Reading a Nanobody Interface on a Bacterial Peroxiredoxin

An aspartate in a loop is the most distinctive feature of this site: a negative charge beside small, greasy helix residues, facing three positively charged residues of the binder. The target is a bacterial peroxiredoxin, from a family best known for enzymes that break down peroxides. The binder is a nanobody. Structures and binding effects alike come from computation; nothing here was measured in a lab.

Target sequence: MAKKLLIMLVNTDPRNGEELGAPFFQASVAAAMDYEVEVVCTATAGRLMKKGVAEKLVVKEGSPKTVYDFIKEAHEAGVKFLCCSPNLDLFDMTKEDLIPECSGIVGGAYVIEEVMEGDNTKVLSY
Starting nanobody sequence: QVQLQESGGGLVQAGGSLRLSCAASGSISTNAWRGWYRQAPGKQREFVAISSAFFGFTAGSVKGRFTISRDNAKNTVYLQMNSLEPEDTAVYYCNVRQNGQKYWGQGTQVTVSA

Predicted structure:
Amino acid sequence: MAKKLLIMLVNTDPRNGEELGAPFFQASVAAAMDYEVEVVCTATAGRLMKKGVAEKLVVKEGSPKTVYDFIKEAHEAGVKFLCCSPNLDLFDMTKEDLIPECSGIVGGAYVIEEVMEGDNTKVLSY
Amino acid sequence: QVQLQESGGGLVQAGGSLRLSCAASGSISTNAWRGWYRQAPGKQREFVAISSAFFGFTAGSVKGRFTISRDNAKNTVYLQMNSLEPEDTAVYYCNVRQNGQKYWGQGTQVTVSA
Repeated sequence: MAKKLLIMLVNTDPRNGEELGAPFFQASVAAAMDYEVEVVCTATAGRLMKKGVAEKLVVKEGSPKTVYDFIKEAHEAGVKFLCCSPNLDLFDMTKEDLIPECSGIVGGAYVIEEVMEGDNTKVLSY
Repeated sequence: QVQLQESGGGLVQAGGSLRLSCAASGSISTNAWRGWYRQAPGKQREFVAISSAFFGFTAGSVKGRFTISRDNAKNTVYLQMNSLEPEDTAVYYCNVRQNGQKYWGQGTQVTVSA
């Protein structure tokens, strides 16, 4: 049974790294358990897909592990990171500014289509 | 290219223990995910245990009985199976995940007799 887990980062402020531990951890574990996992970075979390941002952030002060390390770990497990297209304008980003772990850009209808039309999609929002 | 080989399976009586090993060849990142899955006859493959560089988890059905561990110097991951039950009978597969790719071993049979 190949269910999809869609994790939406909506209210997660990247500058408060403590909020990022749980969603990335759950994404990584779900992918390692062989579920299809996508993380959609929208609103303020869209900054996470811009080069240079996540590597300067930590989940816990004093930790040698950055937020970007968590993103890489999730990507290693098979998690797909998606950037919401309005975030490109909001944060003055081009496709060239995106981290390599970003699997693509999605429009406003994508999430609605997945939530409302997807047969086996489950959603977590952070 | 990663190749995985499981060993340590066999026949054991209920209540017994086995230790499975999975030796990996090829280039494996220390941050790669390693895991164990199993497939009983007529059933789908199910998650047993996973490990990253920092933490590990086991499925609820084997919690407290099975422990995943690793030896990075030997490029090997282990599954310690204690208090084995007949329902643990399955082919056990090793798995490695890195760079978004999945690699599977050929499996080792574990048979638990009543």

Numbering simply counts along each chain. The aspartate is the target's Asp34, and in the starting model the binder's Arg45, Arg97 and Lys102 all form salt bridges with it. Nearby, binder aromatics Phe47, Phe55 and Phe57 cover Met33, Phe25 and Val29 of the target. A helix carrying Glu73 and Glu76 runs under the binder's first two loops (CDR1 and CDR2) and meets part of the third (CDR3). Each step below is compared with the reference, the best design so far.

1. Q: What does Arg97Tyr do in CDR3? Arg97 pairs with Asp34, rests against Ala32, and its side chain hydrogen-bonds to the backbone of Ala31.
A: The variant is predicted to bind more weakly, so the reference stays as it was. The model gives Tyr97 no reliable placement. A likely reason is charge: tyrosine has none to offer Asp34.

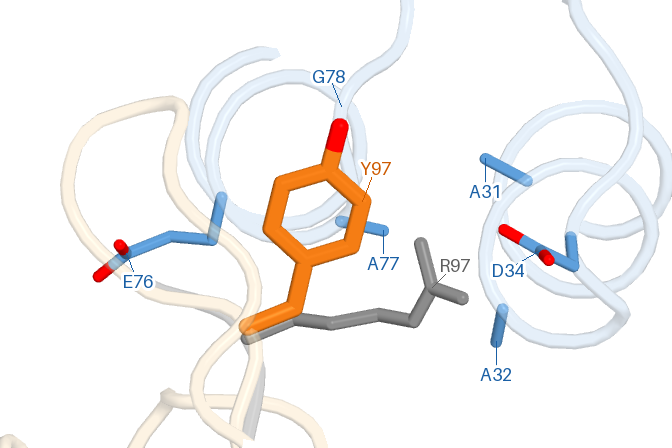
Arg97Tyr laid onto the earlier design's pose, with the old side chain in gray, the new one in orange, and target residues including Ala31, Ala32 and Asp34 in blue. The close-ups each come from a single predicted structure, whose polar contacts are dashed; the text follows the consensus of the predictions, so the two can differ.

2. Q: What happens with Asn99Ile, also in CDR3? Asn99 uses its backbone, not its side chain, to hydrogen-bond to Glu76.
A: Predicted affinity is lower, and the reference is kept. Ile99 cannot be positioned with confidence, so the contacts leave this result unexplained.

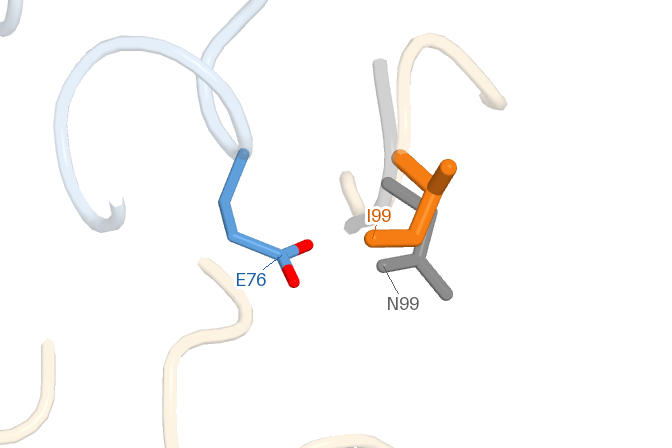
Asn99Ile beside the target's Glu76.

3. Q: How does the pair Phe54Tyr/Gln98Thr behave? Phe54, in CDR2, lies over Lys65 and Glu73; Gln98, in CDR3, only grazes Glu76.
A: Predicted binding is essentially unchanged, and neither substitution is carried forward. Tyr54 keeps both of its neighbors. Thr98 hydrogen-bonds to Glu76 through side chain and backbone, and the binder's Ser29 gains a hydrogen bond to the same glutamate. These extra bonds bring no clear predicted benefit, and the pair does not show what each change does alone.

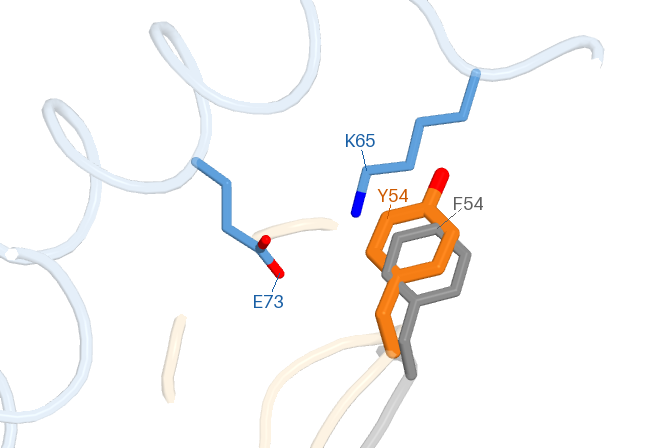
Phe54Tyr near the target's Lys65 and Glu73.

4. Q: What about Ser52Thr/Arg97Ile? Ser52, in CDR2, hydrogen-bonds to Glu73, while Arg97 holds the Asp34 and Ala31 contacts described above.
A: Computed binding goes down and the reference stands. Neither new residue settles into a dependable position. Isoleucine cannot pair with Asp34, which may contribute, but the two effects cannot be separated here.

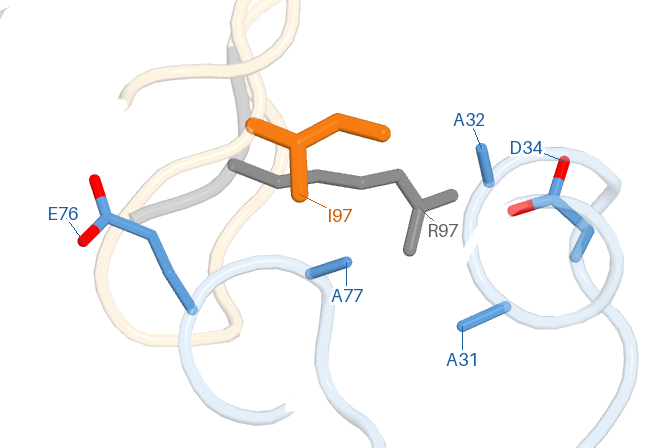
Arg97Ile near the target's Ala31, Ala32 and Asp34.

5. Q: What do Asn31Ile/Gly100Gln change together? Asn31, in CDR1, grazes Glu76; Gly100, in CDR3, shares a backbone-to-backbone hydrogen bond with His75.
A: The pair is predicted to bind more tightly, and both substitutions enter the reference. Ile31 now lies against Lys72 and Glu76. The Gln100 side chain hydrogen-bonds to the backbone of His75 and Val79 and touches Gly78. Phe54 also gains contact with Asp69 and a backbone hydrogen bond to Glu73, while Trp33 loses Ala32. The added reach of glutamine over glycine may help, but credit belongs to the pair.

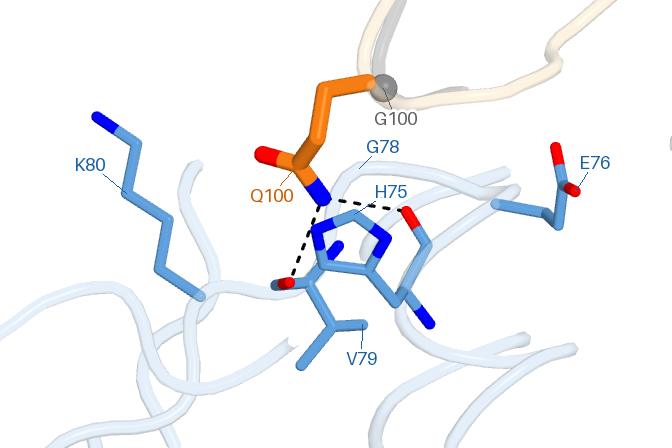
Gly100Gln near the target's His75, Gly78 and Val79.

6. Q: Can leucine stand in twice, as Ile50Leu/Phe54Leu? Both positions are in CDR2. Ile50 sits on Ala32; Phe54 covers Lys65, Asp69, Phe70 and Glu73, with its backbone bonded to Glu73.
A: Predicted affinity holds level, and the reference does not change. Both leucines keep every listed contact of the residues they replace. Trp33 touches Ala32 again, and Arg97 adds a hydrogen bond to that residue's backbone. The shared nonpolar character probably explains the tolerance, at least for the two together.

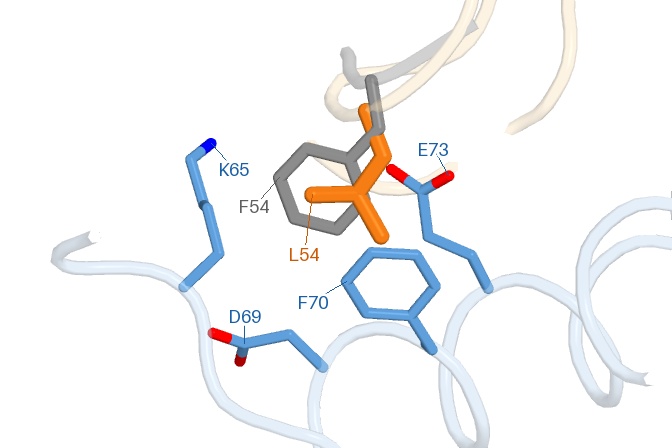
Phe54Leu over the target's Lys65, Asp69, Phe70 and Glu73.

7. Q: Does Ala53Lys matter, in CDR2 near the acidic helix? Ala53 hydrogen-bonds to Glu73 through its backbone.
A: Computed binding stays about the same, so Ala53 remains in the reference. Lys53 merely brushes Glu73. Opposite charges might suggest a salt bridge, but the model shows none, which fits the flat result.

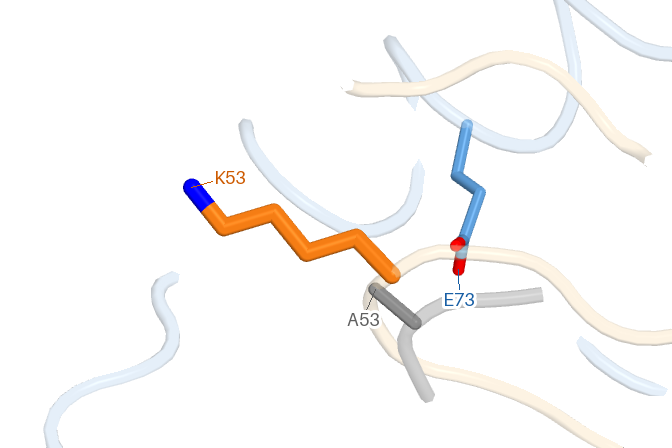
Ala53Lys near the target's Glu73.

8. Q: How does Arg97Leu compare? In this reference Arg97 touches Ala32 and Ala77, pairs with Asp34, and hydrogen-bonds to the backbone of Ala31.
A: This variant is predicted to bind more weakly and is set aside. Leu97 still rests on Ala32 and Ala77, but the salt bridge and hydrogen bond are gone. Elsewhere, Trp33 loses Glu76, Ser52 its bond to Glu73, and Phe54 its contact with Asp69. Greasy contact alone apparently does not replace the arginine's charge.

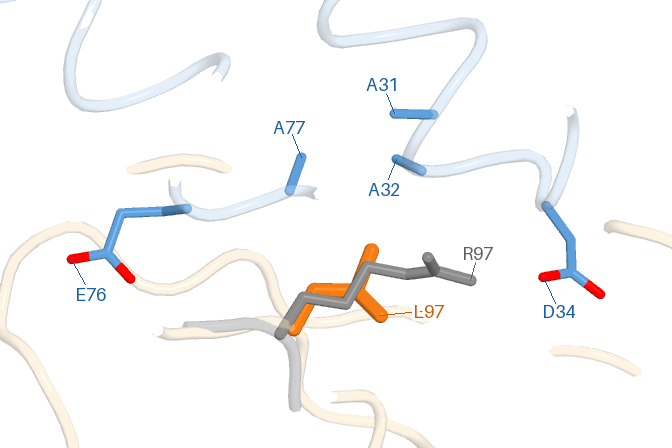
Arg97Leu near the target's Ala32, Asp34 and Ala77.

9. Q: What does Ile31Phe bring to CDR1? Ile31 leans on Lys72 and Glu76.
A: Predicted binding is improved, and Phe31 joins the reference. The ring reaches Asp69 and Glu73 as well as Lys72 and Glu76. Its larger surface is a plausible reason for the gain.

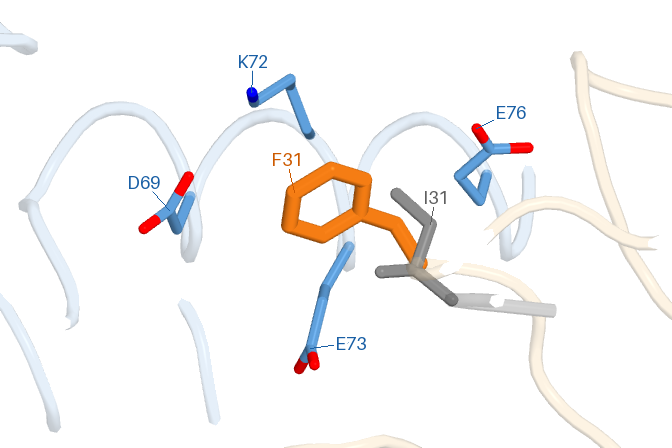
Ile31Phe across the target's Asp69, Lys72, Glu73 and Glu76.

10. Q: How does Arg97Tyr fare on a reference that now carries Phe31 and Gln100? Arg97 still pairs with Asp34, sits on Ala32 and bonds to the backbone of Ala31.
A: It is predicted to bind far more weakly, and Arg97 is retained. Tyr97 again has no trustworthy pose. The missing positive charge opposite Asp34 remains the simplest inference.

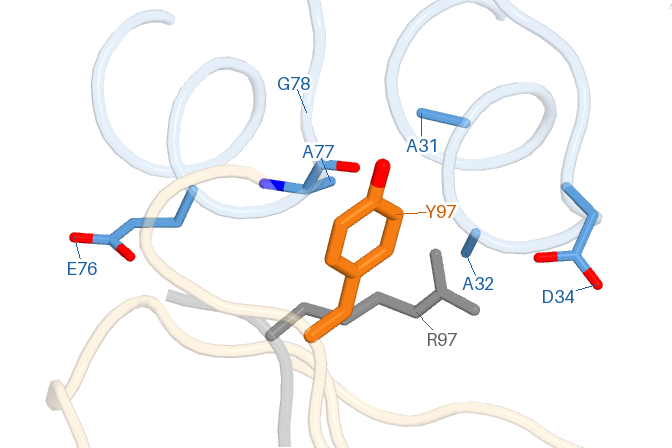
Arg97Tyr near the target's Ala31, Ala32 and Asp34, in the design carrying Phe31.

11. Q: Can a polar side chain serve in CDR2, through Phe54Gln? Phe54 covers Lys65, Asp69, Phe70 and Glu73, and its backbone bonds to Glu73.
A: Predicted affinity is lower, so Phe54 stays. Gln54 keeps the backbone bond and adds a side-chain hydrogen bond to Glu73, but loses Asp69. A polar amide is probably a poorer partner than a greasy side chain beside Phe70, and the new bond does not make up for it.

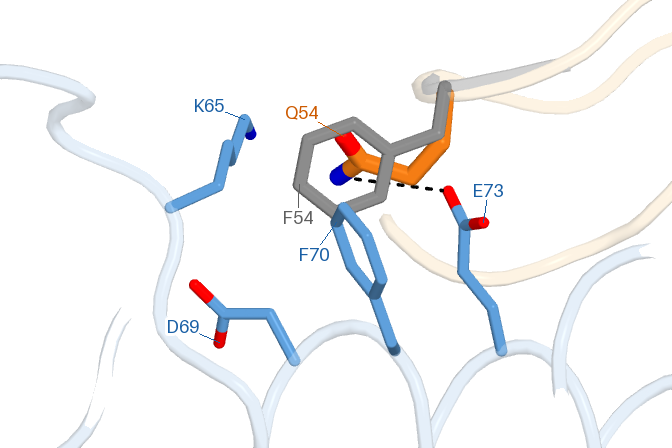
Phe54Gln near the target's Lys65, Asp69, Phe70 and Glu73.

12. Q: What follows from Trp33Leu in CDR1? Trp33 touches Ser28, Glu73, Glu76 and Ala77, and its side chain hydrogen-bonds to the backbone of Glu73.
A: Computed binding goes up, and Leu33 enters the reference. Leu33 keeps Ser28, Glu73 and Ala77 but loses Glu76 and the hydrogen bond. Ile50 gains Val29, and Gln100 gains a backbone-to-backbone bond with Glu76. In exchange, Phe31 loses Glu76, and the backbones of Phe54 and Asn99 lose their bonds to Glu73 and Glu76. This mixed tally does not explain the gain; the smaller side chain may simply let its neighbors settle better.

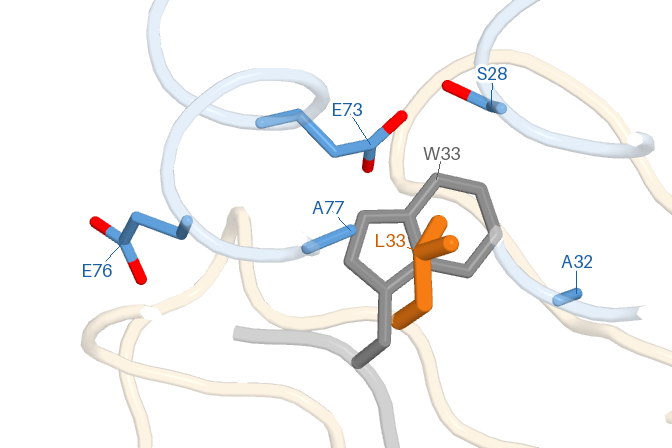
Trp33Leu near the target's Ser28, Glu73, Glu76 and Ala77.

13. Q: What does Ala53Leu do in CDR2? The backbone of Ala53 hydrogen-bonds to Lys65 and Glu73.
A: The variant is predicted to bind more tightly, and Leu53 is carried forward. Both backbone bonds remain, with no new contact listed for the leucine side chain itself. Phe31 regains Glu76, Asn99 forms a backbone-to-backbone bond with Glu76, and Phe54 lets go of Glu73. The contacts do not clearly account for the improvement.

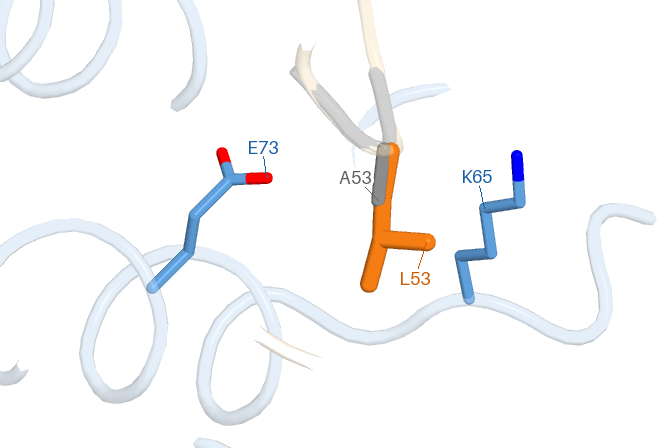
Ala53Leu near the target's Lys65 and Glu73.

14. Q: And Arg97Tyr on the reference with Leu33 and Leu53? Here Arg97 bonds to the backbone of Ala31 and Ala32, touches Ala32 and Ala77, and pairs with Asp34.
A: Predicted binding is greatly reduced, and the reference holds. This time Tyr97 has a clear pose: it touches Ala31, Ala32 and Ala77 and hydrogen-bonds to the backbone of Ala32. Asn99 also trades its bond with the Glu76 backbone for one with the side chain. What Tyr97 lacks is the salt bridge to Asp34, the likeliest reason for the loss.

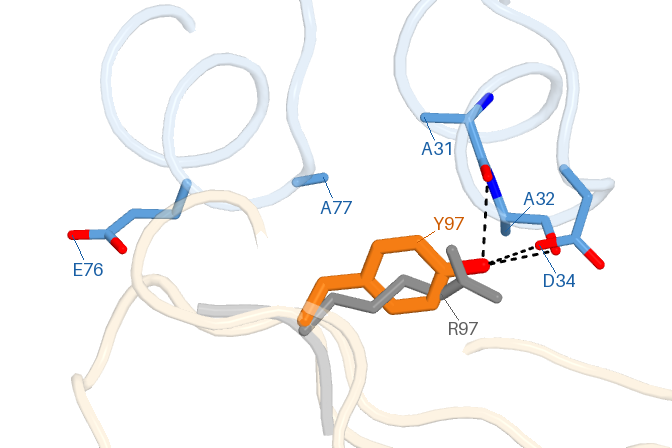
Arg97Tyr near the target's Ala31, Ala32, Asp34 and Ala77, in the design carrying Leu33 and Leu53.

15. Q: Is the CDR2 hydroxyl needed, as tested by Ser52Ala? Ser52 hydrogen-bonds to Glu73.
A: It is predicted to bind more weakly, and Ser52 is kept. Ala52 rests against Glu73 without that bond. Phe47 loses Ala32, Phe55 loses Ser28, and Arg97 loses Ala77, though the Asn99 backbone gains a bond to Glu76. Alanine's side chain cannot hydrogen-bond, which plausibly costs affinity here.

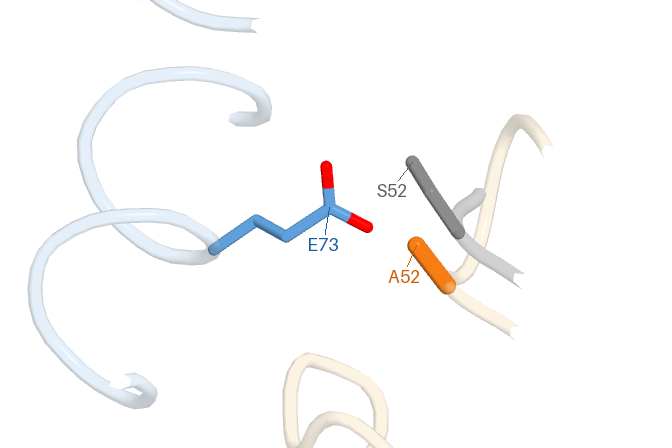
Ser52Ala near the target's Glu73.

16. Q: What does Asn99Lys do beside Glu76? Asn99 shares a backbone-to-backbone hydrogen bond with that glutamate.
A: Predicted binding is about level, and Asn99 stays in the reference. Lys99 keeps the bond, and its backbone adds another to Glu76. No salt bridge appears, so the lysine's charge seems to go unused.

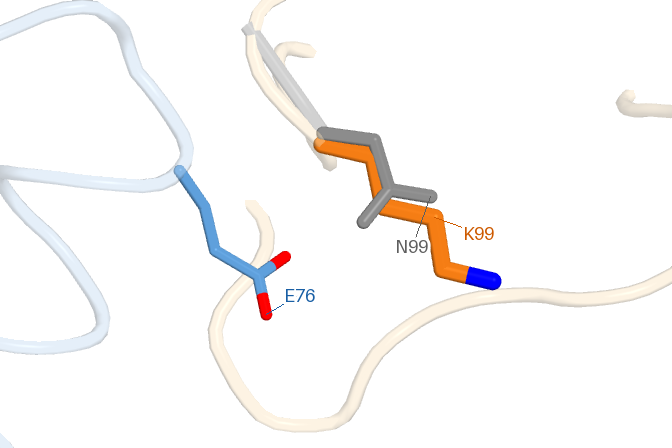
Asn99Lys near the target's Glu76.

The best design overall is therefore the reference reached with Ala53Leu. It carries Asn31Phe, Trp33Leu, Ala53Leu and Gly100Gln relative to the start, and its predicted affinity is far higher.

Best design sequence: QVQLQESGGGLVQAGGSLRLSCAASGSISTFALRGWYRQAPGKQREFVAISSLFFGFTAGSVKGRFTISRDNAKNTVYLQMNSLEPEDTAVYYCNVRQNQQKYWGQGTQVTVSA

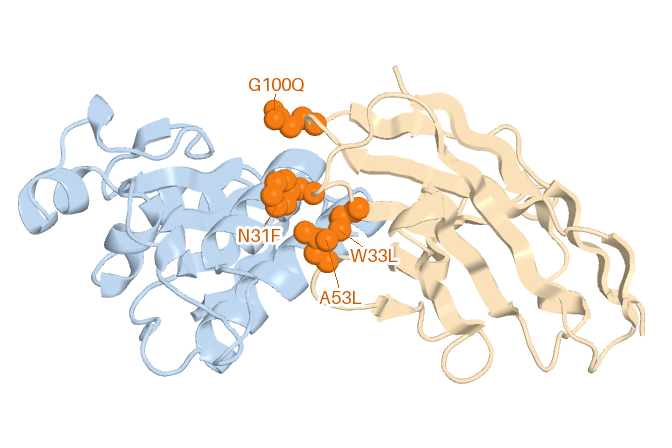
The whole complex, with the target in pale blue, the binder in pale orange, and the side chains that differ from the start as orange spheres.

What does this target want from a binder? The predictions favor, above all, a positive charge opposite Asp34. Arginine at position 97 outperforms tyrosine and leucine in every direct comparison, and the isoleucine variant, tested alongside Ser52Thr, is also weaker. Arg45 and Lys102 reach the same aspartate but were never varied.

Along the helix with Glu73 and Glu76, the predictions favor a broad aromatic at position 31 and a small hydrogen-bonding serine at 52. Position 54 suits a nonpolar side chain: glutamine is weaker, while tyrosine and leucine hold level, though each was tried only with a partner. Leucine is favored at 33 and 53, for reasons the contacts leave open. Glutamine at 100 looks useful, but it arrived together with a change at 31. At 99, asparagine and lysine are equivalent, whereas isoleucine is best avoided.

Phe47, Phe55 and Phe57 cover the greasy patch around Phe25, Val29 and Met33. They were not tested, so keeping them is the cautious choice. The broader caution is that an extra hydrogen bond does not guarantee stronger predicted binding, and nonpolar contact does not make up for losing the charge that faces Asp34.